Editing a minibinder against a bacterial histidine phosphatase family protein

The target is a bacterial protein of the histidine phosphatase family, and the sequence here may be one domain of it. Its binding site mixes aromatic and other nonpolar side chains with arginines, a histidine and further polar groups, mostly on helices and loops.

Target sequence: MKWILIRHGQTQGNREHRYIGCRTDEPLCPEGIAQLQNRHYPPVSRVFVSPMRRCVETADFLYPGVPQTIIGSFRECDFGDFENKNYAELNGRADYQAWIDSGGELPFPHGESRAQFAARCVTAFEQIRQQDEDCAVVAHGGTLMAIMEKFAVPEGGYFDFQAGNGEGFVMEEDGTYRRIAIK

Starting binder, 70 residues: SIKEEIDEALALLEALLKRTNSRFLYFLYEWFATLREMVESGDPNSEDHRALFRFKRKQIDKYIERIARR

Here is the predicted structure of the unmutated complex.
């Protein structure tokens, strides 16, 4: 069996360069929907999906009629006080500068650290990983990176597994993988 | 062209991300990638794209200056 890991399609907040985390439940934008029309994904028997609307809509679009299981722990990182703000709105804030100076290692103020977020993503994937048939995960960029960092063969760093909106990976049972072709 | 300048910024960020586990640089990379897509699609707000590029490009330089002190 194979895992098809897919980052949700583009939203308006993504186009506005905002931190769109688990506190912002916006839909796909028209441009995001149009981009998905050019994506071809292997068929699956079940979709494990982040509860966020942008992920459910992506799963509905790409896998109409396929059973979905909501995985709460796949929701996007809690960006705390930076939620739904763009760079221009945050520039000049002392807390944002401190977070930048840490290289993003500090927790988001009143939010999650990268380590906390990654741990819940990995734990949730471990709990569902044993499947008899091909399955998809439709979630967020950070969710995919956390899973791939833990399980991919050959190993890579967290940021080696970046994927754009509607992009992702096909991962085999042994962790070997390929990027989903973009068209 | 702004497209070529964006591509240069993305290449620089990719190189930095291989050497540094910076979540800030990851978000900055995502923002440049989104900007490139918007420029490619012919978004009518082209002057906004140039202003946004200049703003974000300065953040790369500020970050490099910061890590040079580590």
């Amino acid at each position: 069996m194979k895992w098809i890991l897919i980052r949700h399609g583009q939203t308006q907040g993504n186009r506005e360069h905002r931190y769109i985390g688990c506190r912002t439940d916006e839909p796909l934008c028209p441009e995001g929907i149009a981009q998905l029309q050019n994506r071809h994904y292997p068929p699956v028997s079940r979709v494990f999906v982040s509860p966020m609307r942008r992920c459910v809509e992506t799963a509905d679009f790409l896998y109409p009629g396929v059973p979905q299981t909501i995985i709460g722990s796949f929701r996007e990182c809690d960006f705390g006080d930076f939620e739904n703000k763009n760079y221009a709105e945050l520039n000049g804030r002392a807390d944002y500068q401190a977070w930048i100076d840490s290289g993003g290692e500090l927790p988001f103020p009143h939010g999650e650290s990268r380590a906390q977020f990654a741990a819940r993503c990995v734990t949730a994937f471990e709990q569902i990983r044993q499947q008899d048939e091909d399955c998809a995960v439709v979630a967020h960029g950070g969710t995919l990176m956390a899973i791939m960092e833990k399980f991919a063969v050959p190993e890579g760093g967290y940021f080696d597994f970046q994927a754009g909106n509607g992009e992702g990976f096909v991962m085999e049972e042994d962790g070997t993988y390929r990027r989903i072709a973009i068209k | 062209s702004i497209k070529e300048e964006i591509d240069e910024a993305l290449a620089l960020l990719e190189a930095l991300l291989k050497r540094t586990n910076s979540r800030f640089l990851y978000f900055l990379y995502e923002w440049f990638a989104t900007l490139r897509e918007m420029v490619e699609s012919g978004d009518p707000n082209s002057e906004d794209h140039r202003a946004l590029f200049r703003f974000k490009r300065k953040q790369i330089d500020k970050y490099i200056e910061r890590i040079a002190r580590r």

The binder's second helix supplies most contacts, reaching from target Trp99, Phe108 and Phe159 across to Arg15 and His17, while its third helix meets target Tyr87 and Asp101. All structures and binding outcomes here are computed predictions, not measurements. Each mutant is made from the best design so far, called the current lead, and compared with it.

Is p.Asn21Trp + p.Tyr26Gln + p.Tyr63Phe + p.Arg66Tyr worth making in the binder? Probably not; binding is predicted to fall sharply. In the current lead, Tyr26 rests against target Met145, Phe159 and Gln162, and binder Arg66 hydrogen-bonds to the backbone of target Asp101. Losing these contacts may matter, but the mutant cannot be placed reliably, so its own contacts are unknown.

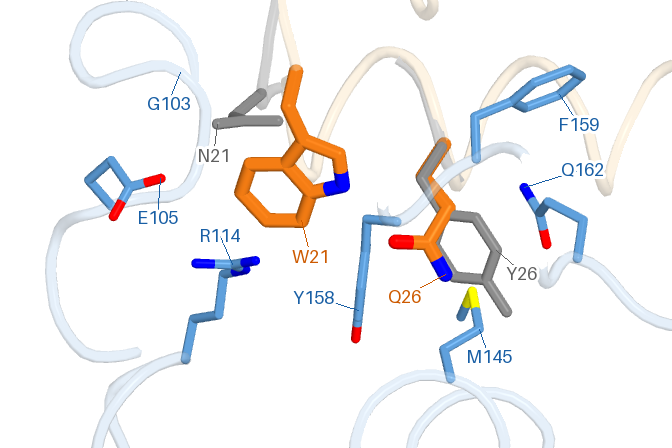
The edits p.Tyr26Gln + p.Asn21Trp near target Met145, Phe159 and Gln162, with old side chains gray, new ones orange and target residues blue. These views use one predicted model apiece and draw its polar contacts as dashes; only those that persist from model to model count as bonds in the text.

Would ordering p.Arg23Gln + p.Phe24Tyr + p.Phe27Asp + p.Leu35Ile give a better binder? No, a much worse one is predicted, with no dependable bound structure. Binder Phe27 normally sits among target Tyr19, Phe79, Trp99 and Phe108. Burying a charged aspartate among those rings is probably costly, though the other edits may contribute.

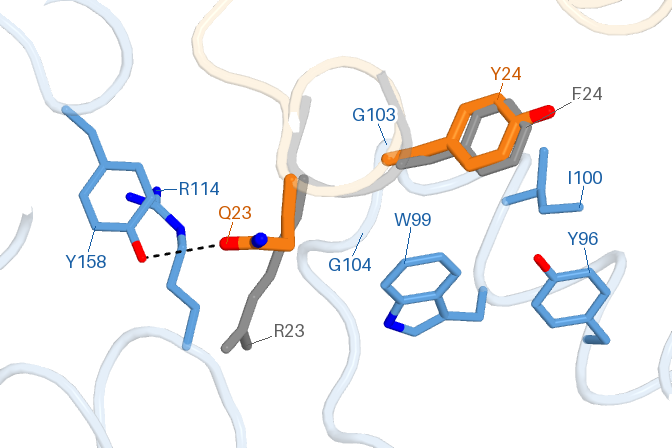
The edits p.Arg23Gln + p.Phe24Tyr near target Trp99, Ile100 and Arg114.

How would p.Asn21Asp + p.Arg23Glu + p.Asp43Ala change engagement with the target? It greatly weakens predicted engagement, leaving the binding position uncertain. The current lead's Arg23 lies against target Trp99, Gly104, Phe108 and Arg114, and binder Asp43 forms a salt bridge with target Arg15. Alanine cannot keep that bridge, and glutamate may be too polar for the aromatic neighbours of position 23.

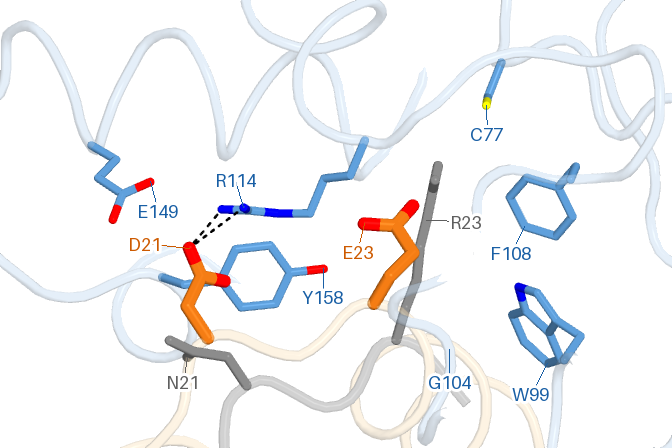
The edits p.Arg23Glu + p.Asn21Asp beside target Trp99, Phe108 and Arg114.

What would you expect from p.Ser22Leu + p.Trp31Ile? Expect much weaker binding, most likely. Binder Ser22, in a loop, only grazes the target, while binder Trp31 contacts target His17, Tyr19 and Tyr87. Leucine might crowd the loop, or beta-branched isoleucine might suit the helix poorly; without a reliable complex, the cause stays open.

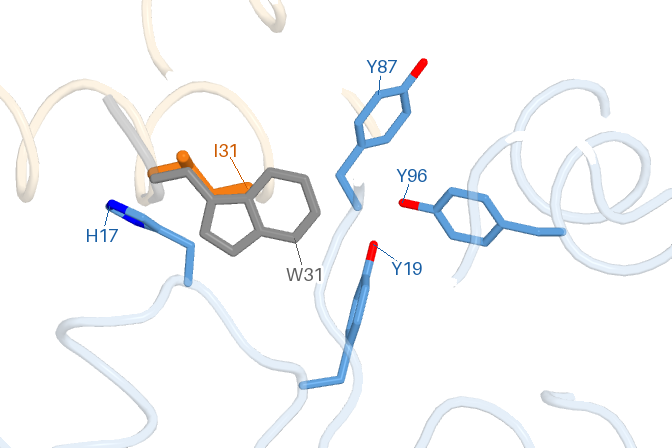
The edit p.Trp31Ile with target His17, Tyr19 and Tyr87.

Should p.Trp31Asn + p.Phe32Leu go into affinity maturation? It is optional; predicted binding is about the same, and the current lead stays. Binder Asn31 loses tryptophan's contact with target Tyr19 but still touches His17 and Tyr87, gaining hydrogen bonds to both, the first involving backbone. Binder position 32 has no lasting contact either way. A large ring therefore seems dispensable at position 31.

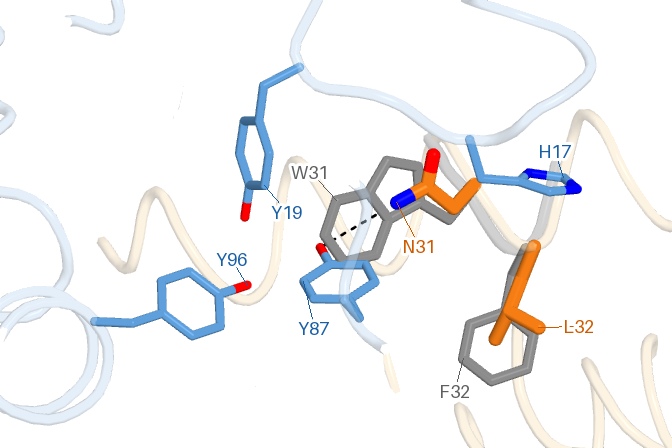
The edits p.Trp31Asn + p.Phe32Leu with target His17, Tyr19 and Tyr87.

Is p.Ser22Trp + p.Arg23Phe + p.Phe27Asn worth a try? Probably not; a steep fall in binding is predicted, and no clear binding mode emerges. Asparagine removes the binder ring that meets target Tyr19, Phe79 and Trp99, while the two new rings may crowd the target loop around Gly103.

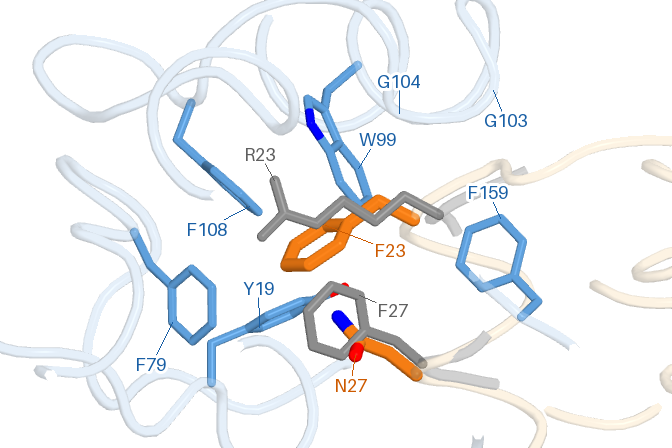
The edits p.Arg23Phe + p.Phe27Asn, overlaid on the current lead's pose, near target Tyr19, Phe79 and Trp99.

Would p.Arg23Asp + p.Tyr26Gln improve on the current lead? No, the predicted binder is far worse. Binder Arg23 and Tyr26 normally cover nonpolar target surface, including Trp99, Phe108, Met145 and Phe159. Smaller polar side chains plausibly cover it less well, although their placement is unresolved.

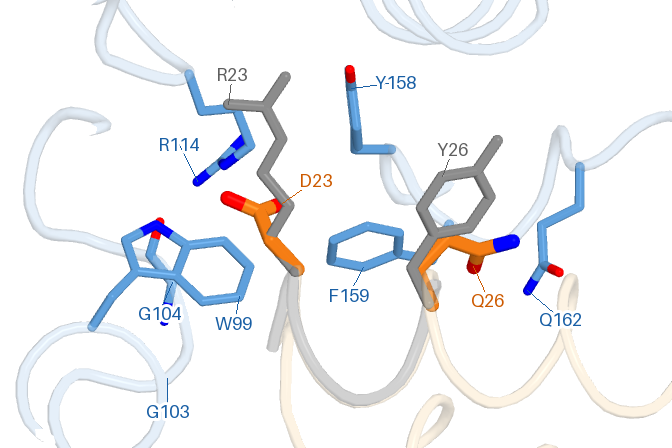
The edits p.Arg23Asp + p.Tyr26Gln, overlaid on the current lead's pose, near target Trp99, Arg114 and Phe159.

What does p.Asn21Ser + p.Arg23Leu do to engagement? It strengthens predicted engagement, and both edits enter the current lead. Binder Leu23 keeps arginine's contacts, including the backbone hydrogen bond to target Gly103, and adds target Phe159. Binder Ser21 also settles against Phe159, which asparagine only brushed, and binder Arg70 gains a hydrogen bond to the backbone of target Asp101. Leucine probably suits the aromatic surroundings while removing a positive charge beside target Arg114, but neither edit is tested alone.

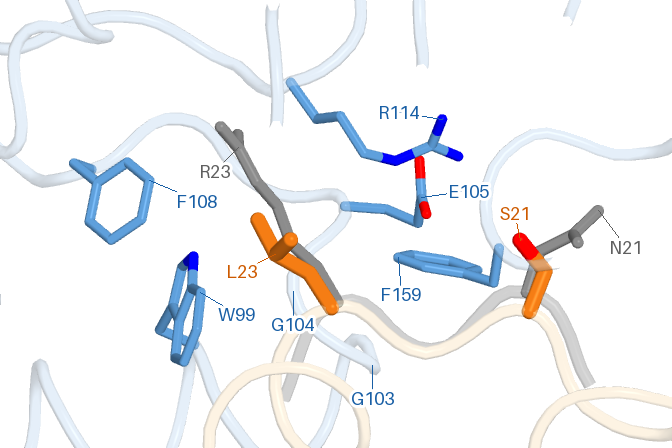
The edits p.Arg23Leu + p.Asn21Ser among target Trp99, Phe108, Arg114 and Phe159.

What should you expect if p.Ser22Lys + p.Phe27Asn + p.Trp31Tyr + p.Leu52Lys is applied? Expect far weaker binding, probably. The mutant has no trustworthy placement. It again gives up binder Phe27 and its contacts with target Tyr19, Phe79 and Trp99, a likely cause, though the other edits cannot be cleared.

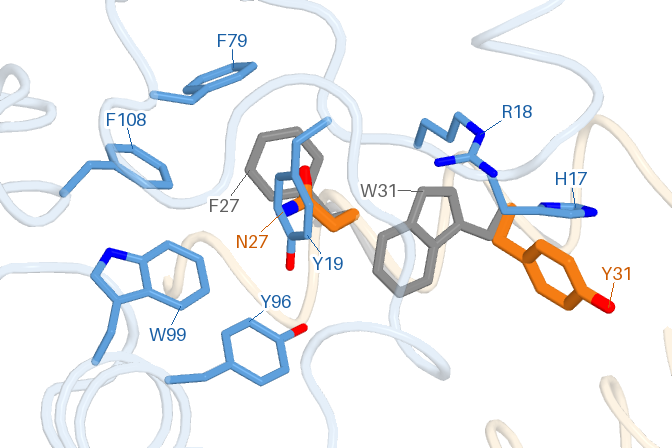
The edits p.Trp31Tyr + p.Phe27Asn, overlaid on the current lead's pose, near target His17, Tyr19 and Phe79.

Does p.Leu23Val + p.Phe24Met + p.Tyr26Ala + p.Thr34Lys belong in affinity maturation? No; it is predicted to undermine binding severely. It shortens binder Leu23, strips the ring from binder Tyr26 and replaces binder Phe24, which leans on target Trp99 and Ile100. The new contacts are uncertain, but lost nonpolar coverage is a reasonable explanation.

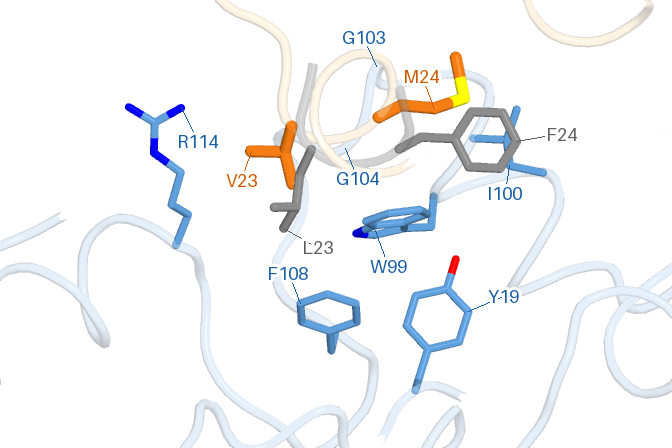
The edits p.Leu23Val + p.Phe24Met beside target Trp99, Ile100 and Phe108.

Is p.Tyr29Trp + p.Thr34Arg worth it? Probably not; predicted binding drops a long way, with no settled bound arrangement. In the current lead, Tyr29 touches target Gln162, and binder Thr34 touches target His17. Both replacements are bulkier, and arginine may also bring positive charge too near target Arg15.

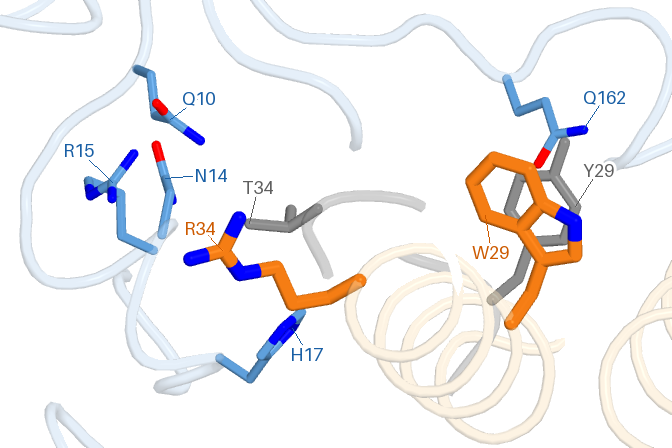
The edits p.Thr34Arg + p.Tyr29Trp near target Arg15, His17 and Gln162.

Would ordering p.Leu17Phe + p.Leu23Glu + p.Phe24Glu + p.Phe55Ala yield a better binder? No, a much worse one is expected. Binder Leu23 and Phe24 both lie against target Trp99, where two carboxylates would probably pay heavily for shedding water. The contacts of binder Leu17 with target Phe159 and binder Phe55 with target Tyr87 are also at stake, but the modelled complex is too uncertain to show their fate.

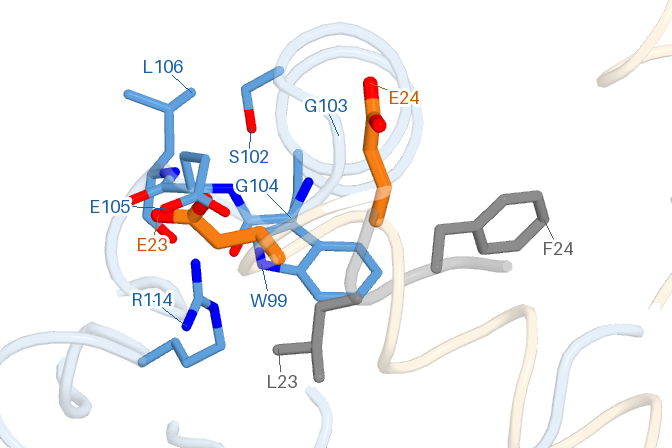
The edits p.Leu23Glu + p.Phe24Glu, overlaid on the current lead's pose, near target Trp99, Gly103 and Glu105.

How would p.Phe27Met + p.Arg70Lys affect engagement? It weakens predicted engagement greatly, and the mutant finds no convincing fit. Methionine is nonpolar but lacks a flat ring, suggesting that shape matters beside target Tyr19, Phe79 and Trp99. The second edit may also disturb the hydrogen bond from the binder's terminal Arg70 to target Asp101.

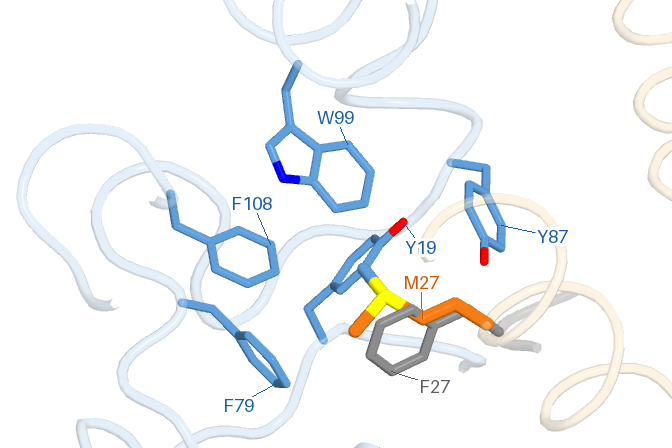
The edit p.Phe27Met among target Tyr19, Phe79 and Trp99.

What would you expect of p.Ser22Ala + p.Glu30Arg + p.Glu37Met + p.Phe55Met against the target? Expect much weaker binding, most likely. Binder Glu30 forms a salt bridge with target Arg7, and Arg30 puts a like charge there instead, probably the main penalty. Binder Met37 also loses glutamate's hydrogen bond to target Gln35. New contacts, including a hydrogen bond from binder Arg30 to target Gln162, apparently do not compensate.

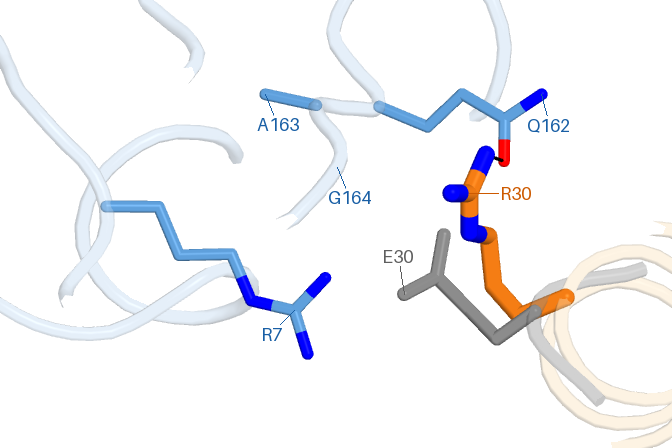
The edit p.Glu30Arg with target Arg7 and Gln162.

Should p.Leu17Phe + p.Leu23Lys + p.Tyr63Arg join the maturation round? No; it badly undermines computed binding and leaves the bound geometry in doubt. Lysine returns positive charge to the area of target Arg114, but the starting binder holds arginine there, so charge alone seems insufficient. Altered contacts of binder Leu17 with target Phe159 and binder Tyr63 with target Ile100 may contribute.

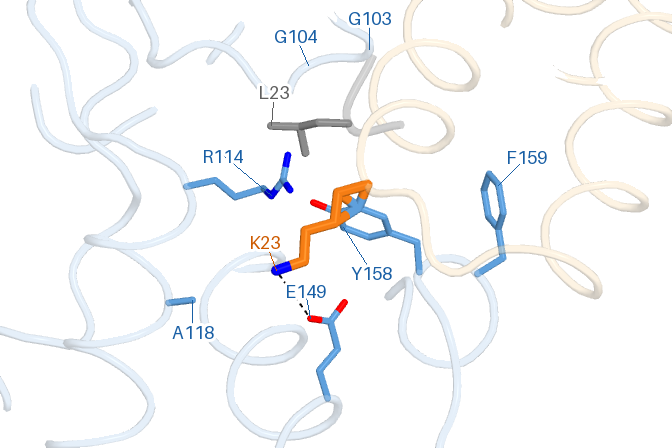
The edit p.Leu23Lys near target Gly103, Arg114 and Phe159.

Is p.Ile2Leu + p.Tyr29Lys + p.Lys56Phe worth making? Probably, yes. A gain in binding is predicted, and all three edits are carried forward. Binder Lys29 hydrogen-bonds to target Gln162, which tyrosine simply rested against. Binder Phe56 gives up lysine's hydrogen bond to target His17 but stays in contact, perhaps benefiting from ring meeting ring. Binder position 2 makes no stable target contact. Elsewhere, target Arg15 gains contact with binder Thr34 and loses its salt bridge to binder Asp43. No single edit can be credited.

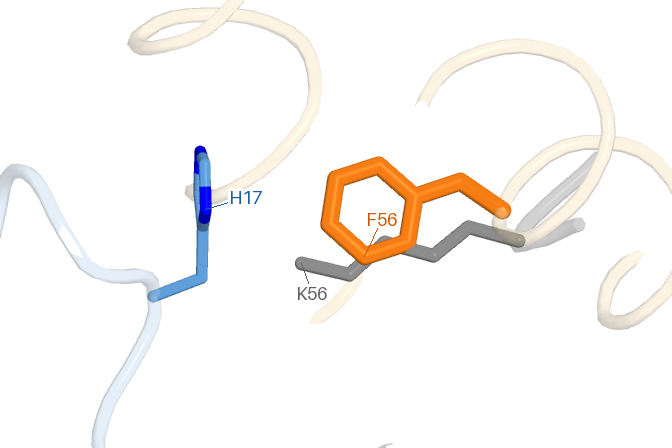
The edit p.Lys56Phe beside target His17.

Would p.Trp31Asn + p.Gln59Met give a better binder than the current lead? No, an equivalent one is predicted, so the pair is not adopted. Binder Met59 still touches target Tyr87 but loses glutamine's hydrogen bond to it. Binder Asn31 gains such a bond while losing contact with target Tyr19, so the changes may roughly cancel.

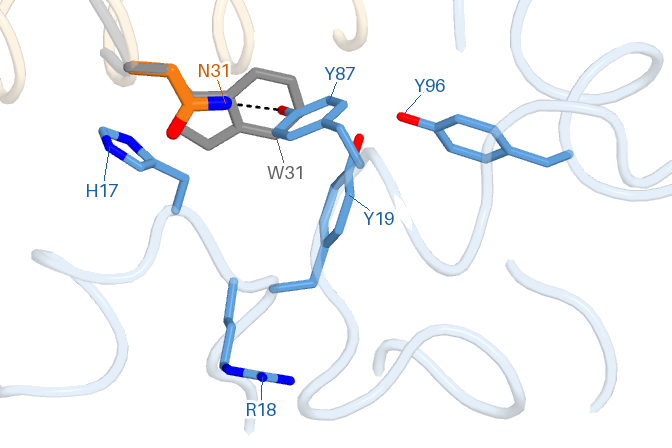
The edit p.Trp31Asn near target His17, Tyr19 and Tyr87.

How would p.Trp31Asn + p.Asp43Glu + p.Leu52Asp + p.Phe55Ala change engagement? It strengthens modelled engagement, and this mutant becomes the current lead. Binder Glu43 restores the salt bridge to target Arg15, perhaps through its longer reach, despite approaching the like charge of target Glu31. Binder Ser22 and Met38 gain contacts with target Gly103 and Arg15, respectively. Yet binder Asn31 touches only target His17, Asp52 scarcely reaches that histidine, Ala55 leaves the interface, and binder Gln59 loses its hydrogen bond to target Tyr87. The contacts do not fully explain the gain.

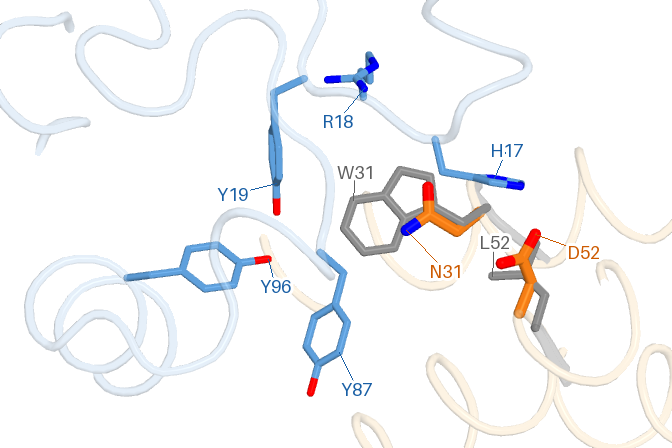
The edits p.Trp31Asn + p.Leu52Asp with target His17, Tyr19 and Tyr87.

The best design overall is this last mutant, which carries p.Ile2Leu + p.Asn21Ser + p.Arg23Leu + p.Tyr29Lys + p.Trp31Asn + p.Asp43Glu + p.Leu52Asp + p.Phe55Ala + p.Lys56Phe. It is predicted to be far better than the start, with a confidently modelled interface.

Final sequence: SLKEEIDEALALLEALLKRTSSLFLYFLKENFATLREMVESGEPNSEDHRADFRAFRKQIDKYIERIARR

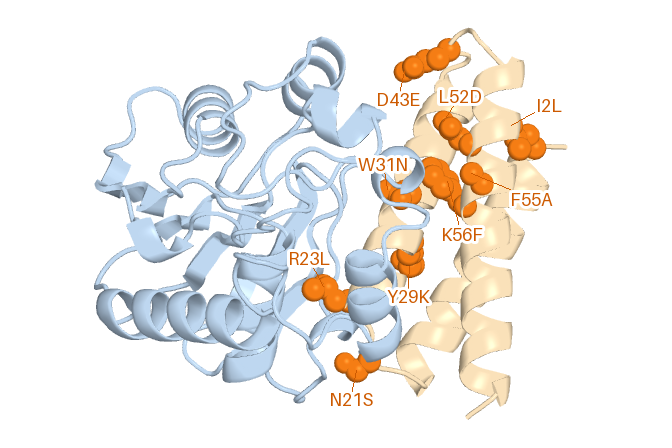
The whole final complex, with the target pale blue, the binder pale orange and side chains that differ from the start as orange spheres.

What does this target want from a binder? The predictions favor a nonpolar face on the second helix: Leu23 against target Trp99, Phe108 and Phe159, Phe24 against target Trp99 and Ile100, Tyr26 against target Met145 and Phe159, and Phe27 among target Tyr19, Phe79 and Trp99. Around that face, they favor glutamates at binder positions 30 and 43 for target Arg7 and Arg15, a hydrogen-bond donor at 29 for target Gln162, small residues at 21 and 22, and threonine at 34 and phenylalanine at 56 beside target His17. Large rings at binder positions 31 and 55 appear unnecessary.

The predictions disfavor mutants that replace the binder's rings at 24, 26 or 27, put an acid at 23, reverse the charge at 30, or add bulk at 22 or a long basic side chain at 34. Since every mutant combines edits, these preferences are inferences from groups of changes.